# Nanobody mutations against the MIP18 family-like domain protein of *Methylobacterium nodulans*

The target is the MIP18 family-like domain-containing protein from *Methylobacterium nodulans*, and the binder is a nanobody; both are numbered sequentially along the chains shown here.

Target sequence: MKRKSKTRTEIADILLQHIRRVPGGEHIRGIRIGPRTDVTVLPSFVIDVDAQAGDEANTAVDAIRRMIPILYEIYDVKNFAVH

Starting nanobody: QVQLQESGGGLVAAGGSLRLSCAASGNTSSISTMGWYRQAPGKERELVASISSGGSTNYADSVKGRFTISRDNAKNTVYLAMASLKPEDTAVYYCAAEPRPRYIGNRVIIDPNKYWGQGTQVTVSS

Structure prediction before any mutation:
Amino acid sequence: MKRKSKTRTEIADILLQHIRRVPGGEHIRGIRIGPRTDVTVLPSFVIDVDAQAGDEANTAVDAIRRMIPILYEIYDVKNFAVH
Amino acid sequence: QVQLQESGGGLVAAGGSLRLSCAASGNTSSISTMGWYRQAPGKERELVASISSGGSTNYADSVKGRFTISRDNAKNTVYLAMASLKPEDTAVYYCAAEPRPRYIGNRVIIDPNKYWGQGTQVTVSS
């Protein structure tokens, strides 16, 4: 079965919505996902965290890290970013 | 770059024990969580056990009480002690390592790709 297509921006939005329910998620300001240069390699991504978060964001950061491979298995994620 | 080398696999009778080792080399300061995965013929690769750099462990339900993961940070080596082995444990066992997140100011840079070893065969005869 062919996977449904999503953009990097749509994946970031899914992550941000989910992370609101995770401890420390309130400290996550944004998620930016790099382009995929090879279908066998997951992209790097950047998480923007509140300056005063300290260690309080760590659980949410870890959750985001674990969700990325899952979302990339579920969806055919395009390199095009829409903003 | 990081290289992972597994050892300790082999043929063992049911009820027996094996100890797997995985030595990391290269840029080992860039590694956080390490673990073991396995893949039996016709099945998908599954997590067996993981251990964080701080020592927190996680196990698949099917191996709890029988397998123990441990880590020697000084040697950059992770171990899997396997006891009470069953024919169902027969698989290729792979070592994996996760790149450490990089913190730059208020930004966390994450590479979600794992490093993988070549695998070591474990065969449990009935």

All structures and outcomes on this page are computed, not measured: each reported effect rests on how favourably a structure prediction model rated the interface.

## 1. S32Q and D111A

Judged against the best design so far, here the starting nanobody, S32Q together with D111A conferred diminished predicted binding to the target. The starting design was kept. Binder S32, in CDR1, had only grazed target R65, and Q32 reached further, forming a hydrogen bond to it. Binder D111, in CDR3, had lightly touched target S44 and R65, while A111 had no lasting contact. Losing a negative charge close to the positive R65 may have outweighed the new hydrogen bond, but the two mutations were not separated.

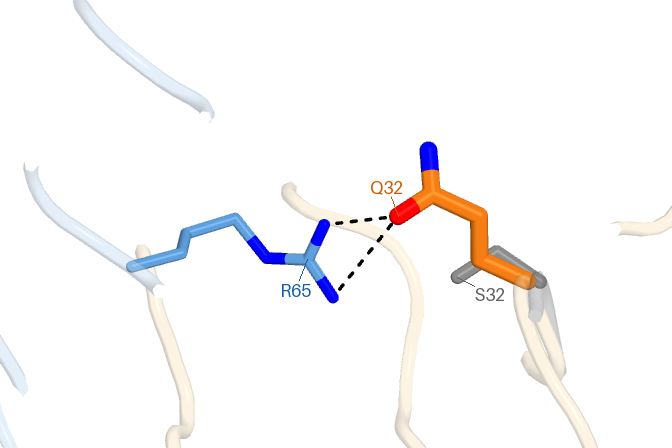
Close-up of S32Q beside target R65, with the old side chain in gray, the new one in orange and the target residue in blue. Each close-up shows one of several predicted models, with close polar atoms joined by dashes; the text goes by what most predictions agree on, which may be fewer bonds.

## 2. R100G and I110R

Given R100G and I110R, the mutant was expected to fall far short of the best design so far in binding the target, so the starting design stayed in place. Both positions are in CDR3. Binder R100 had made only slight contact with target R65. Binder I110 did much more: its backbone paired with the backbone of target F45, and its side chain packed against F45, I47 and R65. The model could not place the mutant reliably, so its new contacts cannot be read. A likely problem is the charge that I110R brought to a partly greasy site that also holds the positive R65.

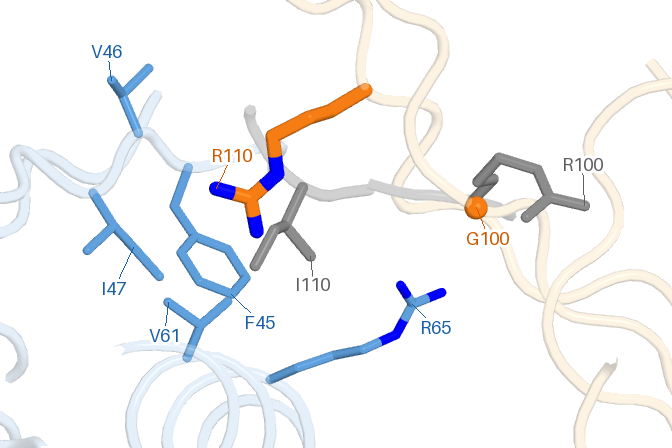
Close-up of I110R and R100G, with the mutant laid onto the earlier design's pose, near target F45, V46, I47, V61 and R65.

## 3. E98R and I110V

In the E98R and I110V mutant, the predicted bond with the target was far weaker than in the best design so far, and the starting design was retained. Binder E98, in CDR3, had formed salt bridges with target R65 and R66. R98 merely brushed R65. V110 kept the backbone pairing with target F45 and still packed on F45 and R65, but it no longer packed on I47. The reversed charge at 98, facing two arginines, probably hurt. The smaller side chain at 110 may have added to the loss, and the mutant does not show how much each contributed.

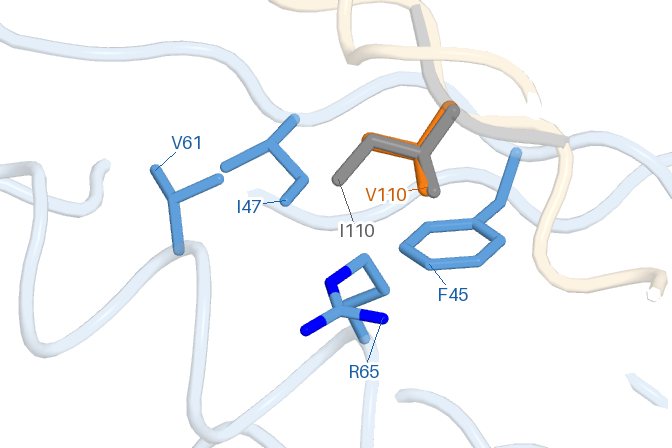
Close-up of I110V near target F45, I47, V61 and R65.

## 4. S32L and T33I

According to the structural model, S32L and T33I increased binding to the target, and this mutant became the best design so far. Both mutations are in CDR1. Where binder S32 had only grazed target R65, L32 packed against it. T33 had no lasting contact, and I33 just touched R65.

Contacts in CDR3 shifted too. Binder P101 now packed on target V61, Y103 formed a hydrogen bond to N58, and V108 packed on I47, while P112 no longer packed on F45. The larger, greasier residue at 32 plausibly used the carbon chain of R65 as a packing surface, though T33I came with it and may have helped.

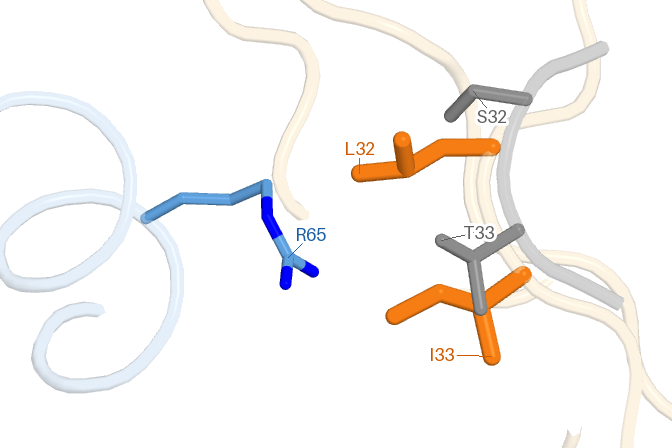
Close-up of S32L and T33I beside target R65.

## 5. R107P and I110L

Judged against the best design so far, now carrying L32 and I33, R107P with I110L conferred far poorer predicted binding to the target. The mutant was dropped. Binder R107, in CDR3, had formed a salt bridge with target D48 and packed on V46, despite having the like-charged R32 nearby. P107 kept only the packing on V46. L110 retained the backbone pairing with target F45 and packed on F45, I47 and R65, giving up I64.

Nearby, binder N106 lost its backbone pairing with target V49, and Y103 lost its hydrogen bond to N58. An uncharged residue at 107 cannot replace the salt bridge to D48, which probably explains part of the drop. The contacts of L110 alone do not account for it.

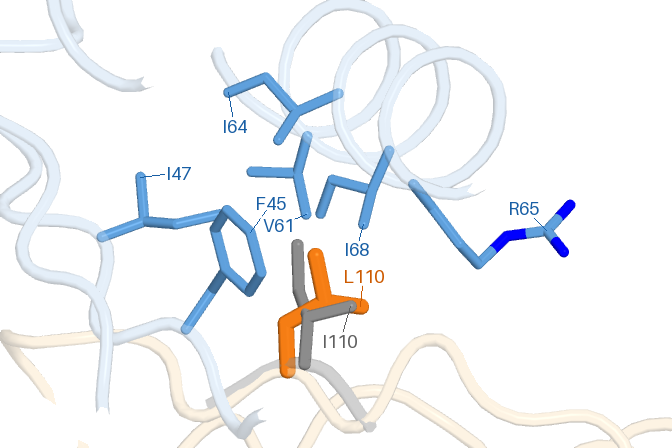
Close-up of I110L near target F45, I47, V61, I64, R65 and I68.

## 6. P112Y and N113F

Given P112Y and N113F, the mutant was expected to fall far short of the best design so far in binding the target, so the L32 and I33 design was carried forward. These neighbours sit late in CDR3. Binder P112 had packed on target L42, P43 and I68. Y112 held on to L42 and I68, added F45 and P69, and formed a hydrogen bond to the backbone of R65.

Binder N113 had packed on target L42 and bonded to its backbone through the side chain. F113 just touched V41. Phenylalanine has no polar group in its side chain to replace that hydrogen bond, a plausible cost that the extra contacts of Y112 did not offset.

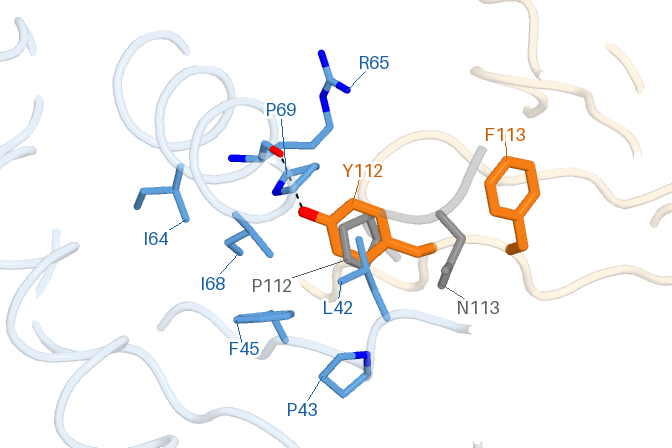
Close-up of P112Y and N113F near target L42, P43, F45, I64, R65, I68 and P69.

## 7. Y103Q and I110F

In the Y103Q and I110F mutant, the modelled bond with the target was far weaker than in the best design so far, which remained unchanged. Binder Y103, in CDR3, had formed a hydrogen bond to target N58. Binder I110 had paired with the backbone of target F45 and packed on I47, I64 and R65. The pose of the mutant was too uncertain to say what Q103 or F110 touched. F110 was greasy but bulkier than isoleucine, so a poor fit is possible, but the blame cannot be divided between the two mutations.

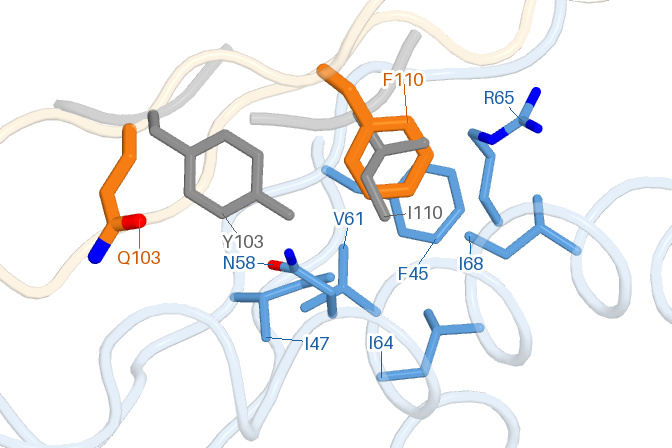
Close-up of I110F and Y103Q near target F45, I47, N58, V61, I64, R65 and I68.

## 8. V108P and P112L

According to the structural model, V108P and P112L greatly decreased binding to the target, and the best design so far was kept. Binder V108, in CDR3, had paired with the backbone of target I47 and packed on I47 and V61. Binder P112 had packed on target L42, P43 and I68. No reliable placement emerged for the mutant. Proline has no backbone N-H to offer, so V108P probably disturbed the pairing with I47. The effect of P112L remained unknown.

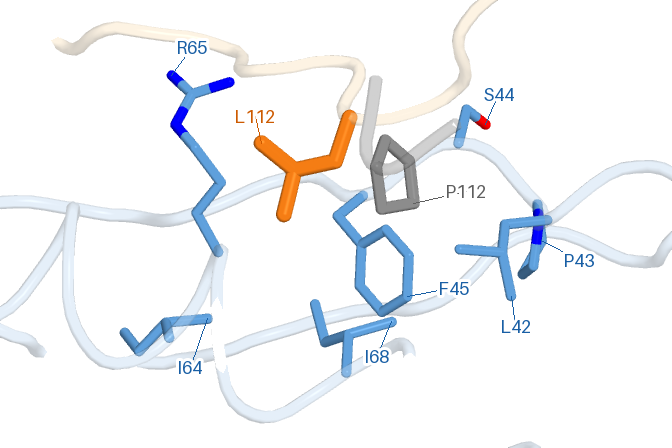
Close-up of P112L near target L42, P43, S44, F45, I64, R65 and I68.

## 9. P101A and I110T

Judged against the best design so far, P101A with I110T conferred far poorer predicted binding to the target. It was not carried forward. Binder P101, in CDR3, had packed on target V61 and R65. Binder I110 had combined backbone pairing to target F45 with packing on I47, I64 and R65. The model gave no trustworthy position for the mutant. Both replacements were smaller, and T110 was also more polar, so lost greasy packing is a reasonable suspicion, but the two effects could not be told apart.

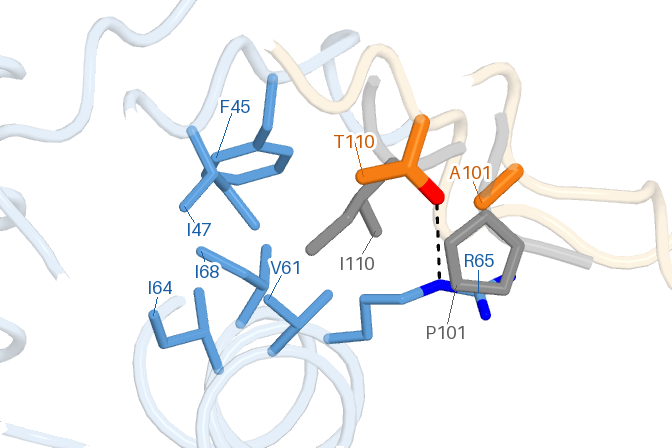
Close-up of I110T and P101A near target F45, I47, V61, I64, R65 and I68.

## 10. M34T and P99I

Given M34T and P99I, the mutant was expected to surpass the best design so far in binding the target, and it took that place. Binder M34, in CDR1, had no lasting contact with the target, and neither did T34. Binder P99, in CDR3, had only grazed target R65, and I99 did the same. The one listed change elsewhere was a loss: V108 no longer packed on target I47, though its backbone pairing with I47 remained. The contacts therefore do not explain the gain. An effect on the binder's own loops is possible, but nothing here shows it.

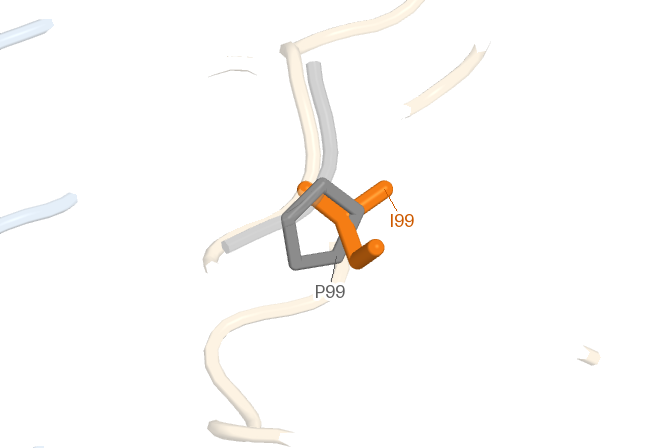
Close-up of P99I, with no target residue close enough to be drawn.

## 11. N106F and V108L

In the N106F and V108L mutant, the predicted bond with the target was far weaker than in the best design so far, which now also carried T34 and I99 and was retained. Both mutated residues, in CDR3, kept their listed contacts. F106 still paired with the backbone of target V49 and packed on A51, and L108 still paired with the backbone of I47 and packed on V61.

The losses lay elsewhere: binder L32 no longer packed on target R65, and P101 no longer packed on V61 or R65. The larger side chains may have shifted the neighbouring loops, though which one mattered is unclear.

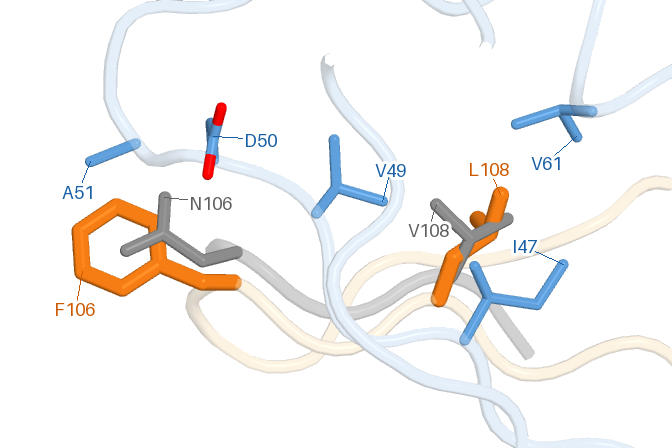
Close-up of V108L and N106F near target I47, V49, D50, A51 and V61.

## 12. P101L and R107L

According to the structural model, P101L and R107L greatly decreased binding to the target, so the best design so far did not change. In CDR3, L101 still packed on target R65 but no longer on V61. L107 packed on target V46 and D48, without the salt bridge that R107 had made to D48.

Binder I99 gained a hydrogen bond to target R65 through its backbone. Against that, L32 stopped packing on R65, E98 lost its salt bridge to R65, and Y103 lost its hydrogen bond to N58. Leucine is greasy but uncharged, so it probably made a poor partner for the acidic D48.

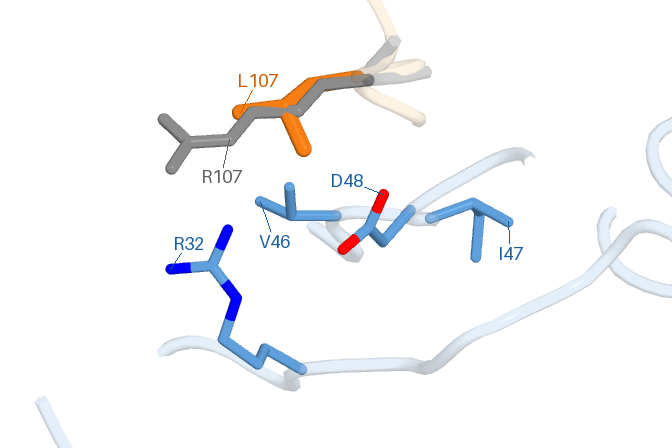
Close-up of R107L near target R32, V46, I47 and D48.

## 13. L32S and N113Y

Judged against the best design so far, L32S with N113Y conferred far poorer predicted binding to the target, and the mutant was set aside. In CDR1, L32 had packed on target R65, while S32 had no lasting contact. In CDR3, N113 had packed on target L42 and bonded to its backbone, while Y113 only touched V41.

Binder I110 gained packing on target F45, but P101 lost V61, Y103 lost its hydrogen bond to N58, and P112 lost I68. Serine was probably too small and polar to replace leucine's packing on R65, and the lost bond at L42 may have cost binding as well.

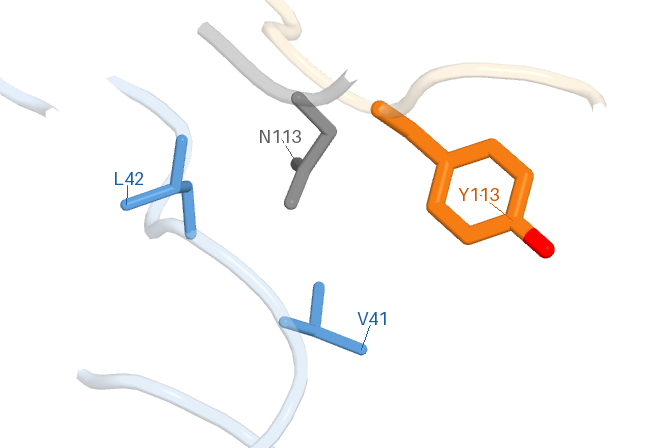
Close-up of N113Y near target V41 and L42.

## 14. I109Y and I110E

Given I109Y and I110E, the mutant was expected to fall far short of the best design so far in binding the target, and that design was kept. In CDR3, I109 had only grazed target F45, whereas Y109 packed on V46. E110 preserved the backbone pairing with target F45, packed on F45 and R65, and formed a salt bridge with R65.

Yet binder E98 lost its own salt bridge to R65, L32 no longer packed there, and P101 no longer packed on V61. R65 seems to have exchanged one acidic partner for another, with greasy contacts lost along the way.

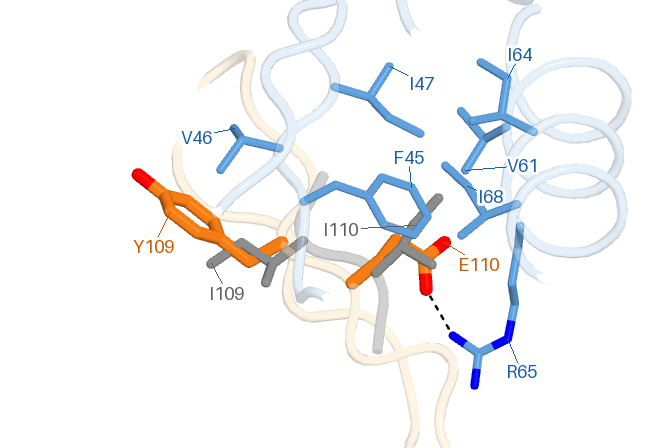
Close-up of I110E and I109Y near target F45, V46, I47, V61, I64, R65 and I68.

## 15. L32N and R107S

In the L32N and R107S mutant, the modelled bond with the target was far weaker than in the best design so far, which was carried forward. N32, in CDR1, had no lasting contact in place of L32's packing on target R65. In CDR3, S107 formed a hydrogen bond to target D48, but it lost the salt bridge to D48 and the packing on V46.

Binder P101 also lost its packing on target V61 and R65, and Y103 lost its hydrogen bond to N58. A short, neutral serine probably could not match arginine's charge and reach, though L32N may share the blame.

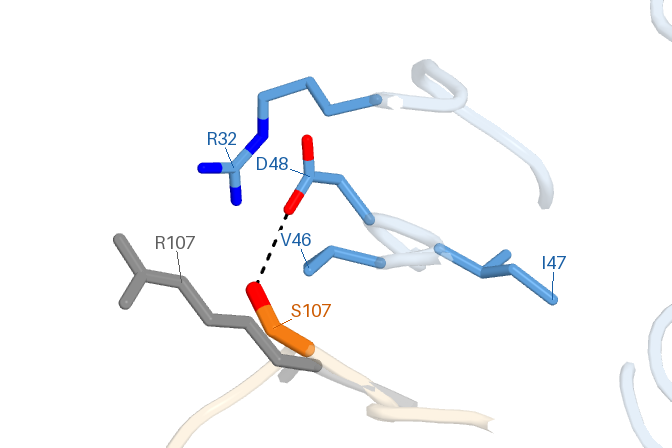
Close-up of R107S near target R32, V46, I47 and D48.

## 16. L32F and Y103F

According to the structural model, L32F and Y103F decreased binding to the target, and the best design so far stayed as it was. F32, in CDR1, still packed on target R65, as L32 had. In CDR3, Y103 had formed a hydrogen bond to target N58, whereas F103 barely reached it. Phenylalanine lacks tyrosine's hydroxyl group, so the lost hydrogen bond is a plausible cause, but a less suitable fit of F32 cannot be excluded.

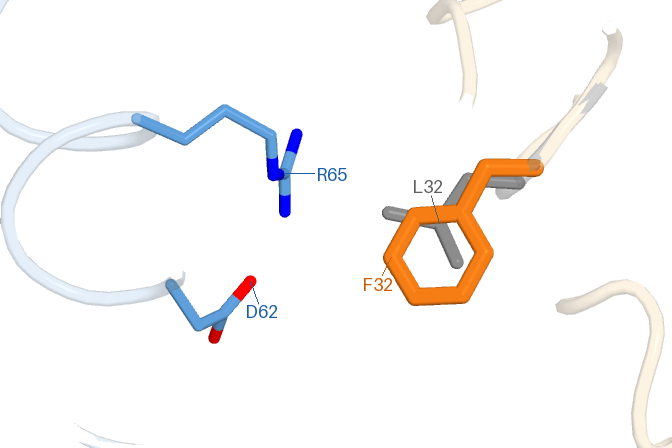
Close-up of L32F near target D62 and R65.

## 17. E98V and R107A

Judged against the best design so far, E98V with R107A conferred far poorer predicted binding to the target, and the mutant was rejected. Both mutations are in CDR3, and each removed a charge. E98 had formed a salt bridge with target R65, which V98 only brushed. R107 had bridged to target D48 and packed on V46, while A107 made only slight contact with V46, I47 and D48.

The packing of binder L32 and P101 on target R65 also disappeared, as did that of P101 on V61. Losing both opposite-charge pairs probably accounts for much of the drop.

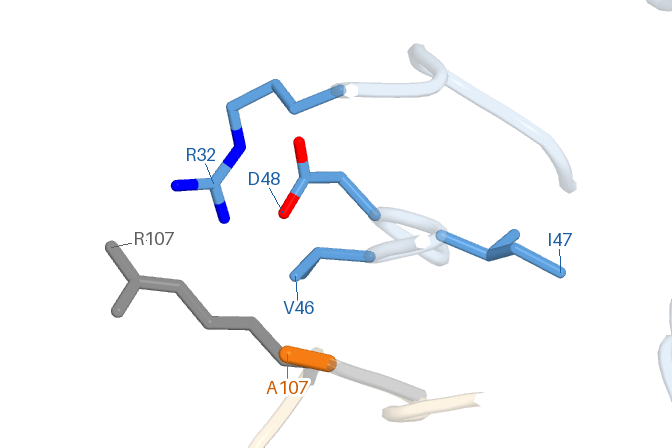
Close-up of R107A near target R32, V46, I47 and D48.

## The final design

The overall best was the mutant that added M34T and P99I to S32L and T33I. Its predicted binding was far better than that of the starting nanobody, and its interface was modelled with confidence.

Final nanobody: QVQLQESGGGLVAAGGSLRLSCAASGNTSSILITGWYRQAPGKERELVASISSGGSTNYADSVKGRFTISRDNAKNTVYLAMASLKPEDTAVYYCAAEIRPRYIGNRVIIDPNKYWGQGTQVTVSS

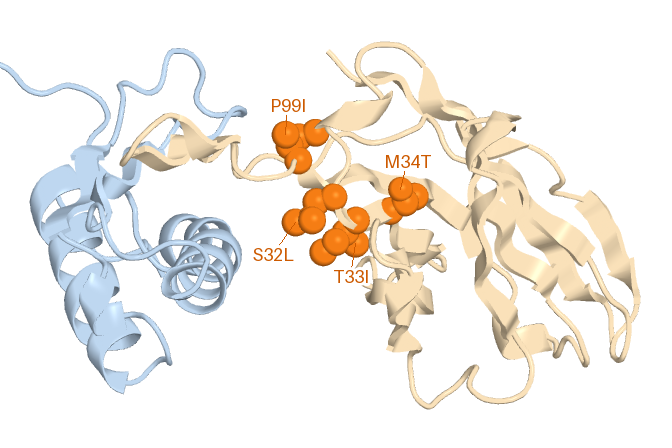
The whole final complex, with the target in pale blue, the binder in pale orange and the side chains that differ from the start as orange spheres.

## What this target wants from a binder

The predictions favored a CDR3 that pairs with the target's strand through its backbone, with binder N106, V108 and I110 facing target V49, I47 and F45. They also favored keeping isoleucine at 110. Valine, leucine, phenylalanine, threonine, arginine and glutamate all came with large losses, although each was tested alongside another mutation. Backbone pairing alone was not enough, since several of those mutants kept it.

Charge mattered at two places. An acidic residue at binder 98 suited target R65, and a basic one at 107 suited D48. Every replacement at these positions lost the salt bridge and fared far worse, again always in company. Adding a second acid at 110 is not a promising substitute for E98.

At binder 32, the predictions favored a greasy residue that packs on target R65. Leucine arrived with a gain, while the mutants that returned to small polar residues did much worse. Phenylalanine kept the packing, but its mutant was still worse. Tyrosine at 103, with its hydrogen bond to target N58, and asparagine at 113, with its bond to the backbone of L42, both looked worth keeping. So did proline at 101, which packed on V61 and R65, and proline at 112, which packed on L42, P43 and I68.

The predictions advise against proline at 107 or 108, bulky aromatics at 113, and trading a charged partner for a neutral one. The benefit of M34T and P99I is best treated as an observation without an explanation, because their contacts with the target hardly changed.